Side chains at the interface between a nanobody and a PaaI family thioesterase

The surface that the nanobody covers on this PaaI family thioesterase, from a Lachnospiraceae bacterium, comprises an N-terminal strand, one face of a helix and a loop near the C-terminus. Every structure here is computed, and each statement about binding rests on a prediction for the interface, not on a measurement.

The target sequence is: MEIIEIKEGYAKAVLRVDERKVNPIGSVHGGCLFTLADTTAGSAATSHGVWMTTLDADIHFMRPALHQKTLYAEANEIKRGANISLYSVSITDEEGAELVRATFTFASLHKPIEDMGPDNENR

The starting nanobody is: EVQLVESGGGQVETGGSLRLSCQASGSTGSILVMAWFRQRPGKEREFVATIAVVAGRTTYGSSVKGRFTISRDNAKSTVYLQMNSLKPEDTAVYYCYAREYRRNSWGQGTQVTVSS

This is the structural model for those sequences.
Amino acid sequence: MEIIEIKEGYAKAVLRVDERKVNPIGSVHGGCLFTLADTTAGSAATSHGVWMTTLDADIHFMRPALHQKTLYAEANEIKRGANISLYSVSITDEEGAELVRATFTFASLHKPIEDMGPDNENR
Amino acid sequence: EVQLVESGGGQVETGGSLRLSCQASGSTGSILVMAWFRQRPGKEREFVATIAVVAGRTTYGSSVKGRFTISRDNAKSTVYLQMNSLKPEDTAVYYCYAREYRRNSWGQGTQVTVSS
């Protein structure tokens, strides 16, 4: 997957589907779709310059991703609070059909992203 | 994934200037922060300067404030470190750093040597 754009309260990602991402019936794994949604939402939430952590998420797999080569995720800010923020994610195919809808809740860590983060890990 | 390549290092006399460049490639749209670090001989790697990509905020280590300037090109994938009034204690390997939401990336480093 690749994040292709980040703006204030917004991110867009692209996922290229390959055989490792599909389950035995040929649809993209729900875990793969969740990771796409979480990373896209997290990039949008962190775009304001403060580290955020996921508190919870609600995800709906509305249509199976059976024959798609490329999926798109877009995260949009619903609400930015001092401590808690909400983001929506839509995952669409190349024709714009919505396959997944999710809502993410983030908590602010109150730490500037340029401050090397709370864990100081080199990853 | 993001790859980083530094350039512009070299030897310079005390009081001189150098401009370091860092070219990012790969998934550069995912980058939240770009920064410069350095490792002086016998010392731990230390923070030099940062730029927050979306917000544009910059920060500097106390030993370089007023002398060094971090900037980013209009072509979002290149960051610079303008180093003025160089001192022998600025001699170090300088590393470019990029932070994404889930990962970070380091360049291989470029040597800066400031002679007396």
């Amino acid at each position: 997957m690749e994040i292709i754009e980040i703006k204030e309260g917004y991110a867009k990602a692209v996922l290229r589907v390959d055989e490792r991402k599909v389950n035995p019936i040929g649809s993209v794994h729900g875990g793969c779709l969740f990771t796409l949604a979480d990373t896209t939402a997290g990039s949008a939430a962190t775009s304001h310059g403060v580290w955020m952590t996921t508190l919870d998420a609600d995800i709906h797999f509305m249509r199976p991703a059976l024959h798609q080569k490329t999926l798109y995720a877009e995260a949009n800010e619903i609400k930015r609070g001092a401590n808690i923020s909400l983001y929506s994610v839509s995952i669409t195919d190349e024709e714009g059909a919505e396959l997944v809808r999710a809502t993410f809740t983030f908590a602010s860590l109150h730490k500037p992203i340029e401050d090397m983060g709370p864990d100081n890990e080199n990853r | 994934e993001v790859q980083l390549v530094e350039s512009g290092g070299g030897q310079v006399e005390t009081g001189g200037s150098l401009r370091l460049s860092c070219q990012a490639s790969g998934s550069t749209g995912s980058i939240l922060v770009m920064a410069w670090f350095r490792q002086r001989p016998g010392k731990e790697r230390e923070f030099v300067a940062t730029i927050a990509v979306v917000a544009g905020r910059t920060t500097y280590g106390s030993s370089v404030k007023g002398r060094f300037t971090i900037s980013r090109d209009n072509a979002k994938s290149t960051v610079y470190l303008q180093m003025n009034s160089l001192k022998p204690e600025d001699t170090a390997v300088y590393y470019c750093y990029a932070r994404e939401y889930r990962r970070n990336s380091w360049g291989q480093g470029t040597q800066v040597t400031v002679s007396s």

Numbering runs sequentially along each chain, without an antibody scheme. All replacements are in the nanobody, and each mutant is built on and compared with the reference, the best design so far.

The first mutant combines S27D, R57Q and N104Y. Ser27 in CDR1 touches target Glu2, Arg57 in CDR2 pairs with target Glu114 and bonds to the Gly49 backbone, and Asn104 in CDR3 bonds to the target's Glu121 backbone. The modelled interface deteriorates severely, and no reliable placement emerges. Bringing an acid toward Glu2 and removing a salt bridge could both contribute.

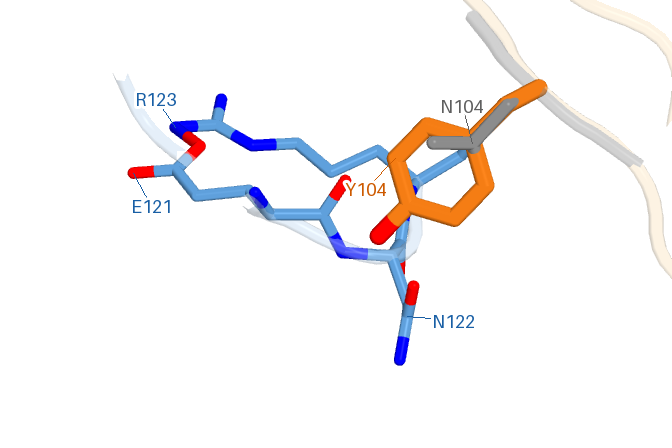
N104Y laid onto the earlier design's pose near target Glu121, Asn122 and Arg123, with the old side chain gray, the new one orange and the target's residues blue. Throughout, dashed lines are the polar contacts of just the one model drawn; a bond that most other predictions lack is treated as absent in the text.

Y101E replaces a CDR3 ring lying against Thr39, Gly42 and Ser43 of the target helix. This mutant is far less likely to bind, by the model. The glutamate only grazes the helix, and neighbouring Arg102 loses its hold on target Asp38 and Thr39. A broad ring probably covers these small residues as a flexible acid cannot.

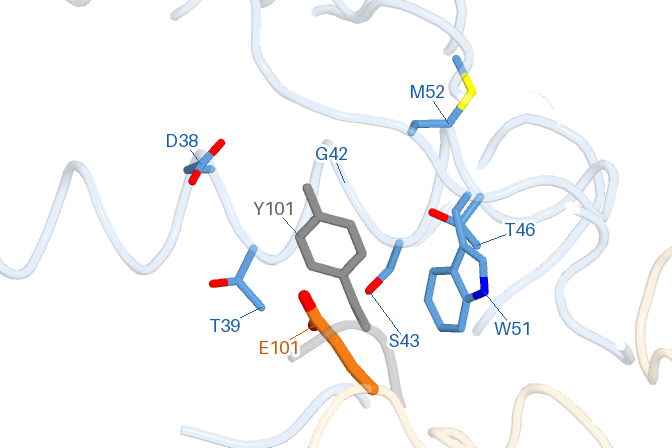
Y101E beside target Asp38, Thr39, Gly42 and Ser43.

S27A, Y97A and Y101V shrink residues that touch target Glu2, Met116 and the helix, respectively. A weaker binder is expected. Ala27 keeps its contact, but Ala97 scarcely reaches Met116 and Val101 meets only Ser43, suggesting that the lost aromatic surface matters at one or both sites.

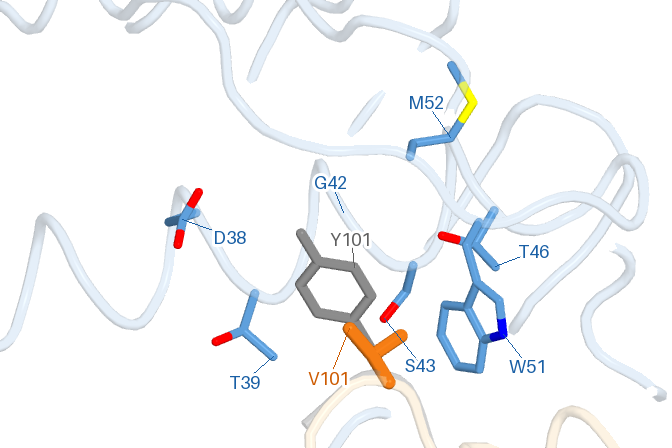
Y101V with target Thr39, Gly42 and Ser43.

G29D and Y101R put charges in place of a glycine skimming the target strand from Ile3 to Ile6 and the tyrosine on the helix. Binding becomes much less likely, by the model. The nanobody finds no dependable position, so contacts cannot explain the loss.

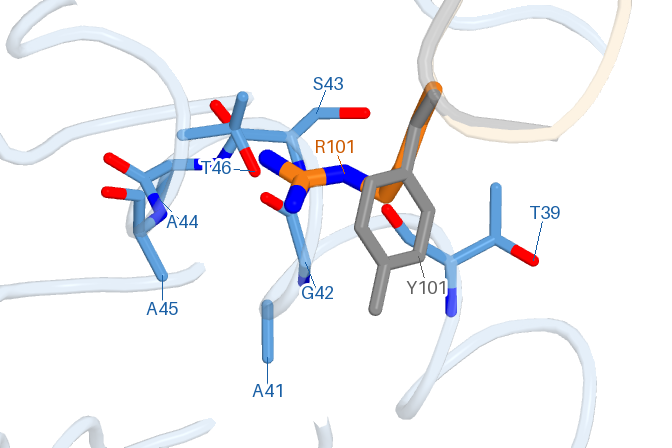
Y101R laid onto the earlier design's pose, near target Thr39, Gly42 and Ser43.

V33A and T50S trim two residues facing the target's C-terminal loop, where Val33 touches Ile113 and Glu114, and Thr50 touches Glu114. The modelled interface improves, and the mutant becomes the reference. Ser50 bonds to the Glu114 backbone and joins nanobody Ala35 against Met116, while nanobody Arg99 bonds to the Ile113 backbone. Removing the branches may let the loop settle closer.

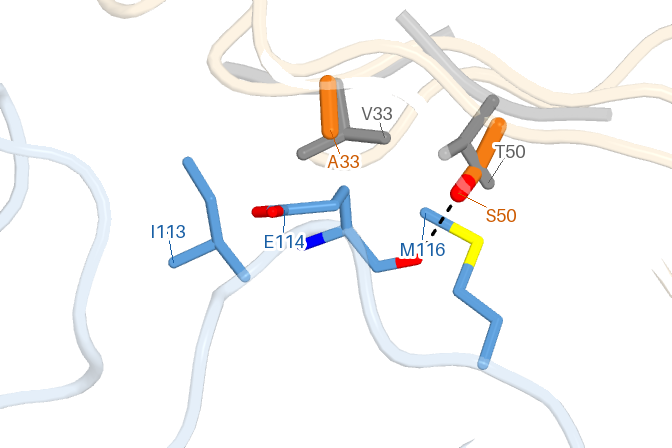
T50S and V33A with target Ile113, Glu114 and Met116.

S30G removes a CDR1 side chain resting on target Ile3. The result is expected to be a stronger binder and is carried forward. Gly30 makes a backbone-to-backbone hydrogen bond with Ile3, presumably because glycine allows a closer approach to the strand.

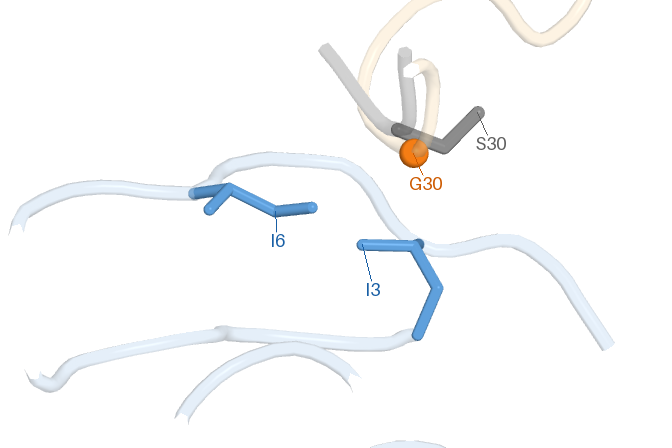
S30G beside target Ile3 and Ile6.

G29D and Y101R are now applied to this reference, in which Gly29 skims the strand and Tyr101 covers target Thr39 and Gly42. The model makes the mutant less likely to bind. Asp29 touches target Ile4 but lies near the like charge of Glu2, Arg101 meets only Gly42, and the Gly30 bond disappears. Repulsion and poorer helix coverage are both plausible causes.

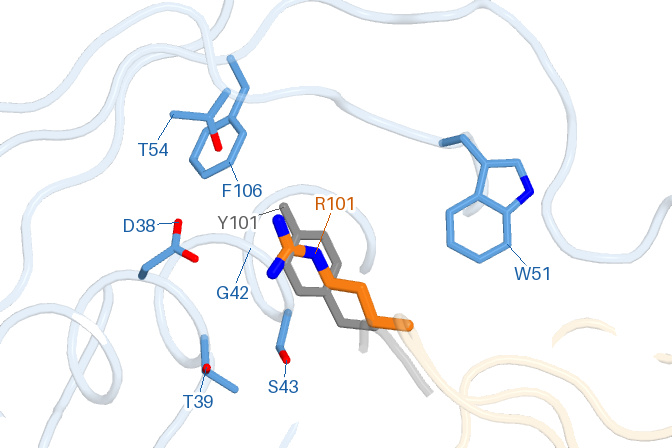
Y101R with target Asp38, Thr39, Gly42 and Ser43.

The next mutant carries L32F, A55S and R102Y. Leu32 sits against target Ile6 and Thr46, Ala55 has no steady partner, and Arg102 forms a salt bridge with target Asp38 and a hydrogen bond with Thr39. The modelled interface deteriorates. Phe32 keeps Thr46 but exchanges Ile6 for Trp51 and Ile113, while Tyr102 trades the salt bridge for a bond to the target's Met1 backbone. The phenyl ring may be too bulky, although its effect is not isolated.

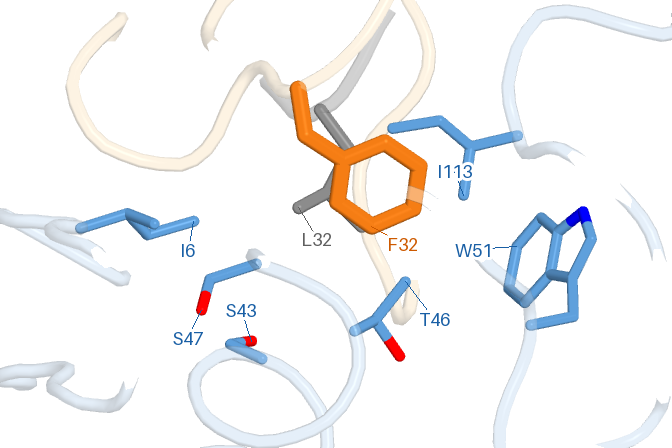
L32F among target Ile6, Thr46, Trp51 and Ile113.

R103S alters a CDR3 residue without lasting target contact. Predicted binding is essentially unchanged, and the reference stays. The serine also finds no partner, which would account for the tolerance.

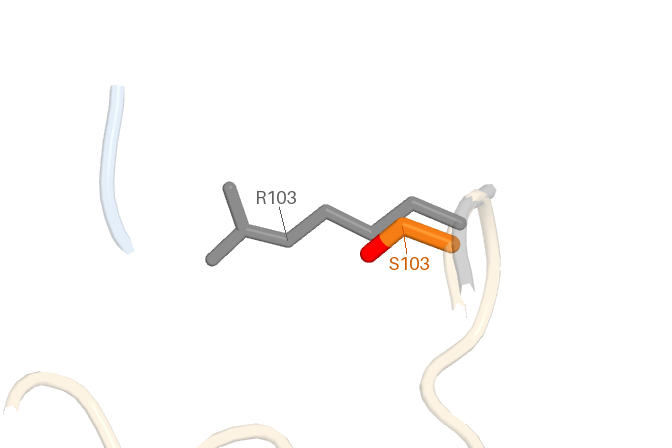
R103S, with no target residue close enough to be drawn.

G30E and Y97D introduce acids at the glycine bonded to target Ile3 and the tyrosine against target Met116. A much weaker binder is expected, and the model cannot place it with confidence. Glutamate might crowd the acidic N-terminal strand, and aspartate is a poor partner for methionine.

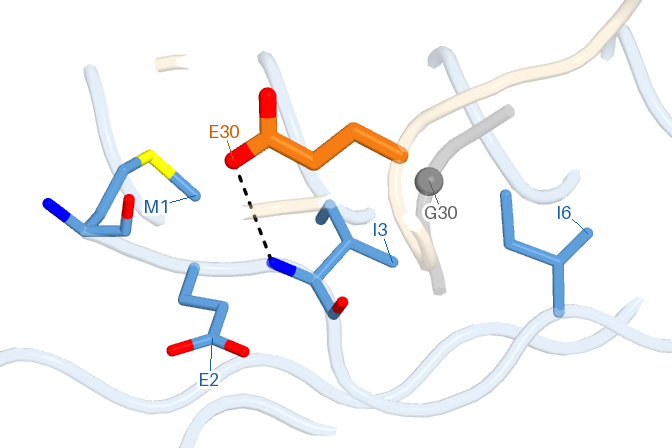
G30E near target Met1, Glu2, Ile3 and Ile6.

G29L, G30A and R57S enlarge both glycines along the target strand and shorten the arginine paired with target Glu114. The modelled interface worsens. Leu29 and Ala30 touch Ile4 and Ile3, yet the backbone bond is gone, and Ser57 offers Glu114 only a hydrogen bond. The new nonpolar contacts apparently do not repay these losses.

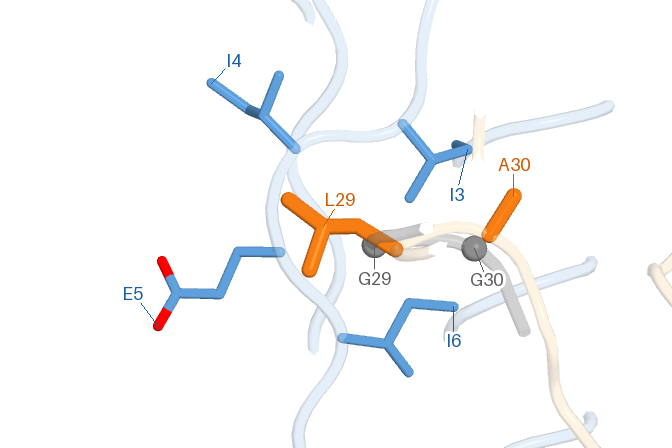
G29L and G30A along target Ile3, Ile4, Glu5 and Ile6.

L32G and R99V cut back the leucine against target Ile6 and Thr46 and the arginine that touches target Trp51 and Met116 and bonds to Ile113. By the model, this mutant is far less likely to bind. Both new residues hardly reach the target, the nanobody shifts, and the Gly30 bond is lost. The longer side chains probably help to seat the whole interface.

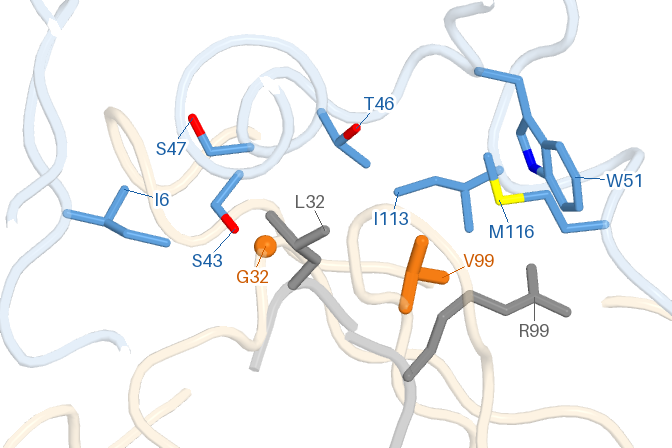
R99V and L32G with target Ile6, Thr46, Trp51 and Met116.

S27G removes the side chain touching target Glu2. The modelled interface holds about level, so the replacement is not kept. Gly27 merely brushes Glu2 and Ile3, implying that the serine contributes little.

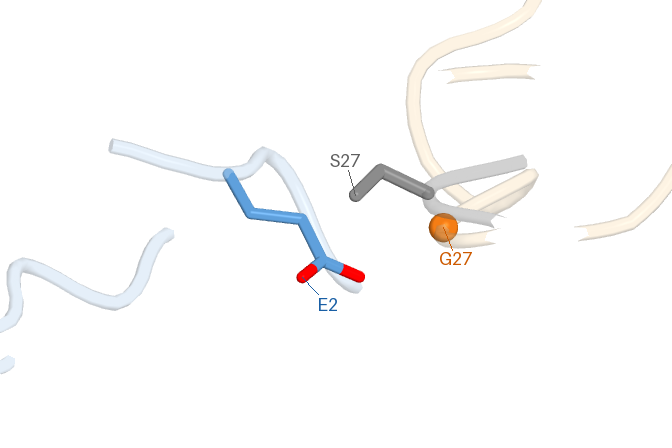
S27G next to target Glu2.

G29W and S50K add bulk at the glycine beside the target strand and the serine bonded to the Glu114 backbone. The mutant is expected to be a far weaker binder. Trp29 touches target Ile3 and Ile4, and Lys50 gains a salt bridge with Glu114, but the backbone bonds at nanobody positions 30 and 50 vanish, as do several contacts with target Met116. Large side chains here may hold the partners apart.

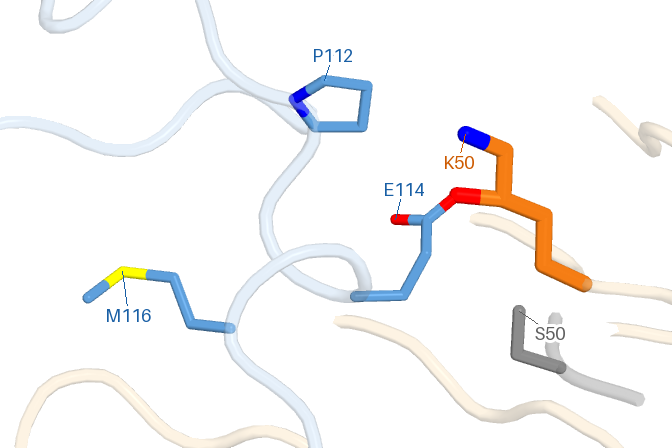
S50K with target Pro112, Glu114 and Met116.

S27G returns with R102Y, changing the serine at target Glu2 and the arginine at target Asp38 and Thr39. The likelihood of binding, by the model, stays much the same, and the reference is retained. Tyr102 touches Thr39 and bonds to the target's Met1 backbone, while Gly29 gains a backbone bond with target Ile6. Since S27G alone is neutral, the salt bridge seems replaceable, which casts more suspicion on L32F in the earlier triple mutant.

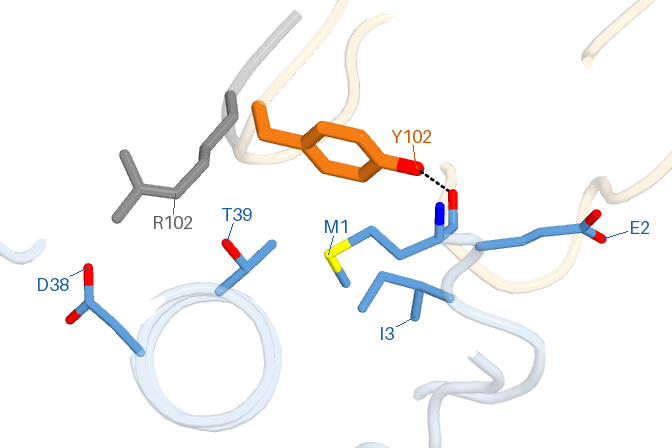
R102Y among target Met1, Ile3, Asp38 and Thr39.

V54L, A55S and N104G come together. Val54 in CDR2 lightly touches target Ile6, Glu8 and Ser47, whereas Ala55 and, in this reference, Asn104 have no steady contacts. The modelled interface improves, and all three are carried forward. Leu54 rests against target Lys7 and Ser47, while Ser55 and Gly104 remain free and Arg57 and Arg99 lose their bonds to the target backbone. Leucine's longer reach is a plausible reason, but no mutant tests it alone.

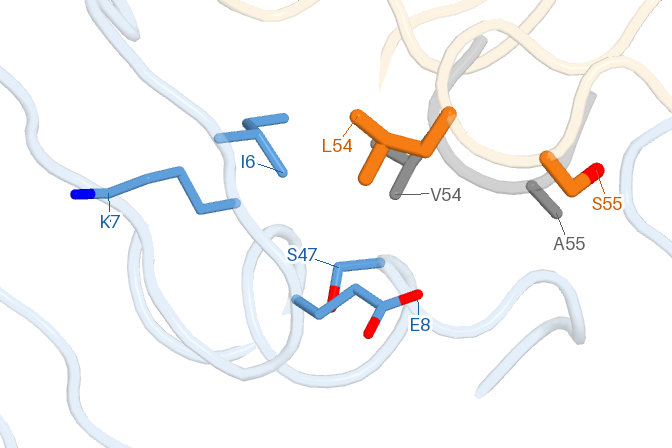
V54L and A55S near target Ile6, Lys7, Glu8 and Ser47.

A33V, S50T and R102L restore the branched residues facing target Ile113 and Glu114 and replace the arginine paired with target Asp38. A weaker binder is expected. Val33 and Thr50 both touch Met116, and Thr50 keeps the backbone bond, but nanobody Ala35 loses Met116. Leu102 touches Thr39 without any polar bond. Crowding at the loop, the lost polar interactions, or both may be responsible.

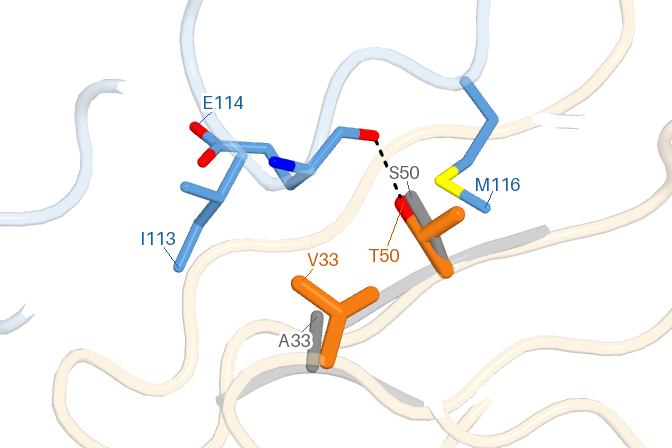
S50T and A33V with target Ile113, Glu114 and Met116.

The best design overall therefore carries S30G, V33A, T50S, V54L, A55S and N104G. Its interface is predicted with confidence, and it is expected to be a much stronger binder than the starting nanobody.

Its sequence is: EVQLVESGGGQVETGGSLRLSCQASGSTGGILAMAWFRQRPGKEREFVASIAVLSGRTTYGSSVKGRFTISRDNAKSTVYLQMNSLKPEDTAVYYCYAREYRRGSWGQGTQVTVSS

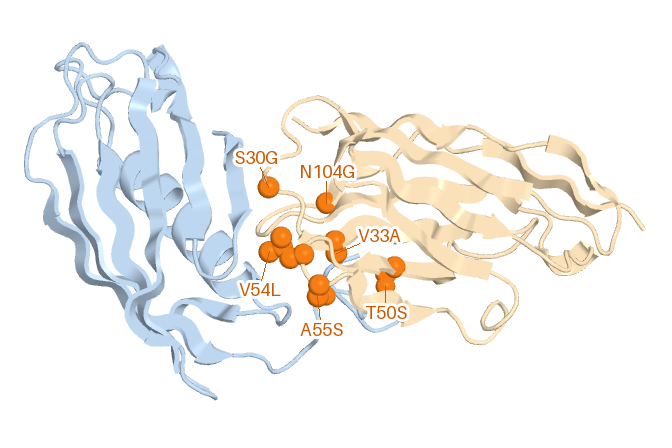
The whole final complex, with the target pale blue, the nanobody pale orange and the side chains that differ from the start as orange spheres.

Along the target's N-terminal strand, the predictions favor glycine at nanobody position 30, permitting a backbone bond with Ile3. On the helix they favor the ring of Tyr101 over Thr39, Gly42 and Ser43, with arginine or tyrosine at 102. Leucines at 32 and, less certainly, 54 suit the surface between strand and helix. At the C-terminal loop they favor the small pair Ala33 and Ser50, with Arg57 opposite target Glu114, Tyr97 and the framework phenylalanines against target Met116, and Arg99 reaching target Trp51, although these surrounding residues are never varied singly. Nanobody positions 27 and 103 appear to tolerate trimming. The predictions argue against losing the ring at 101 and, on the evidence of combined replacements, against acids facing the strand, bulk at 29 or 50, and stripping back the side chains at 32, 97 and 99.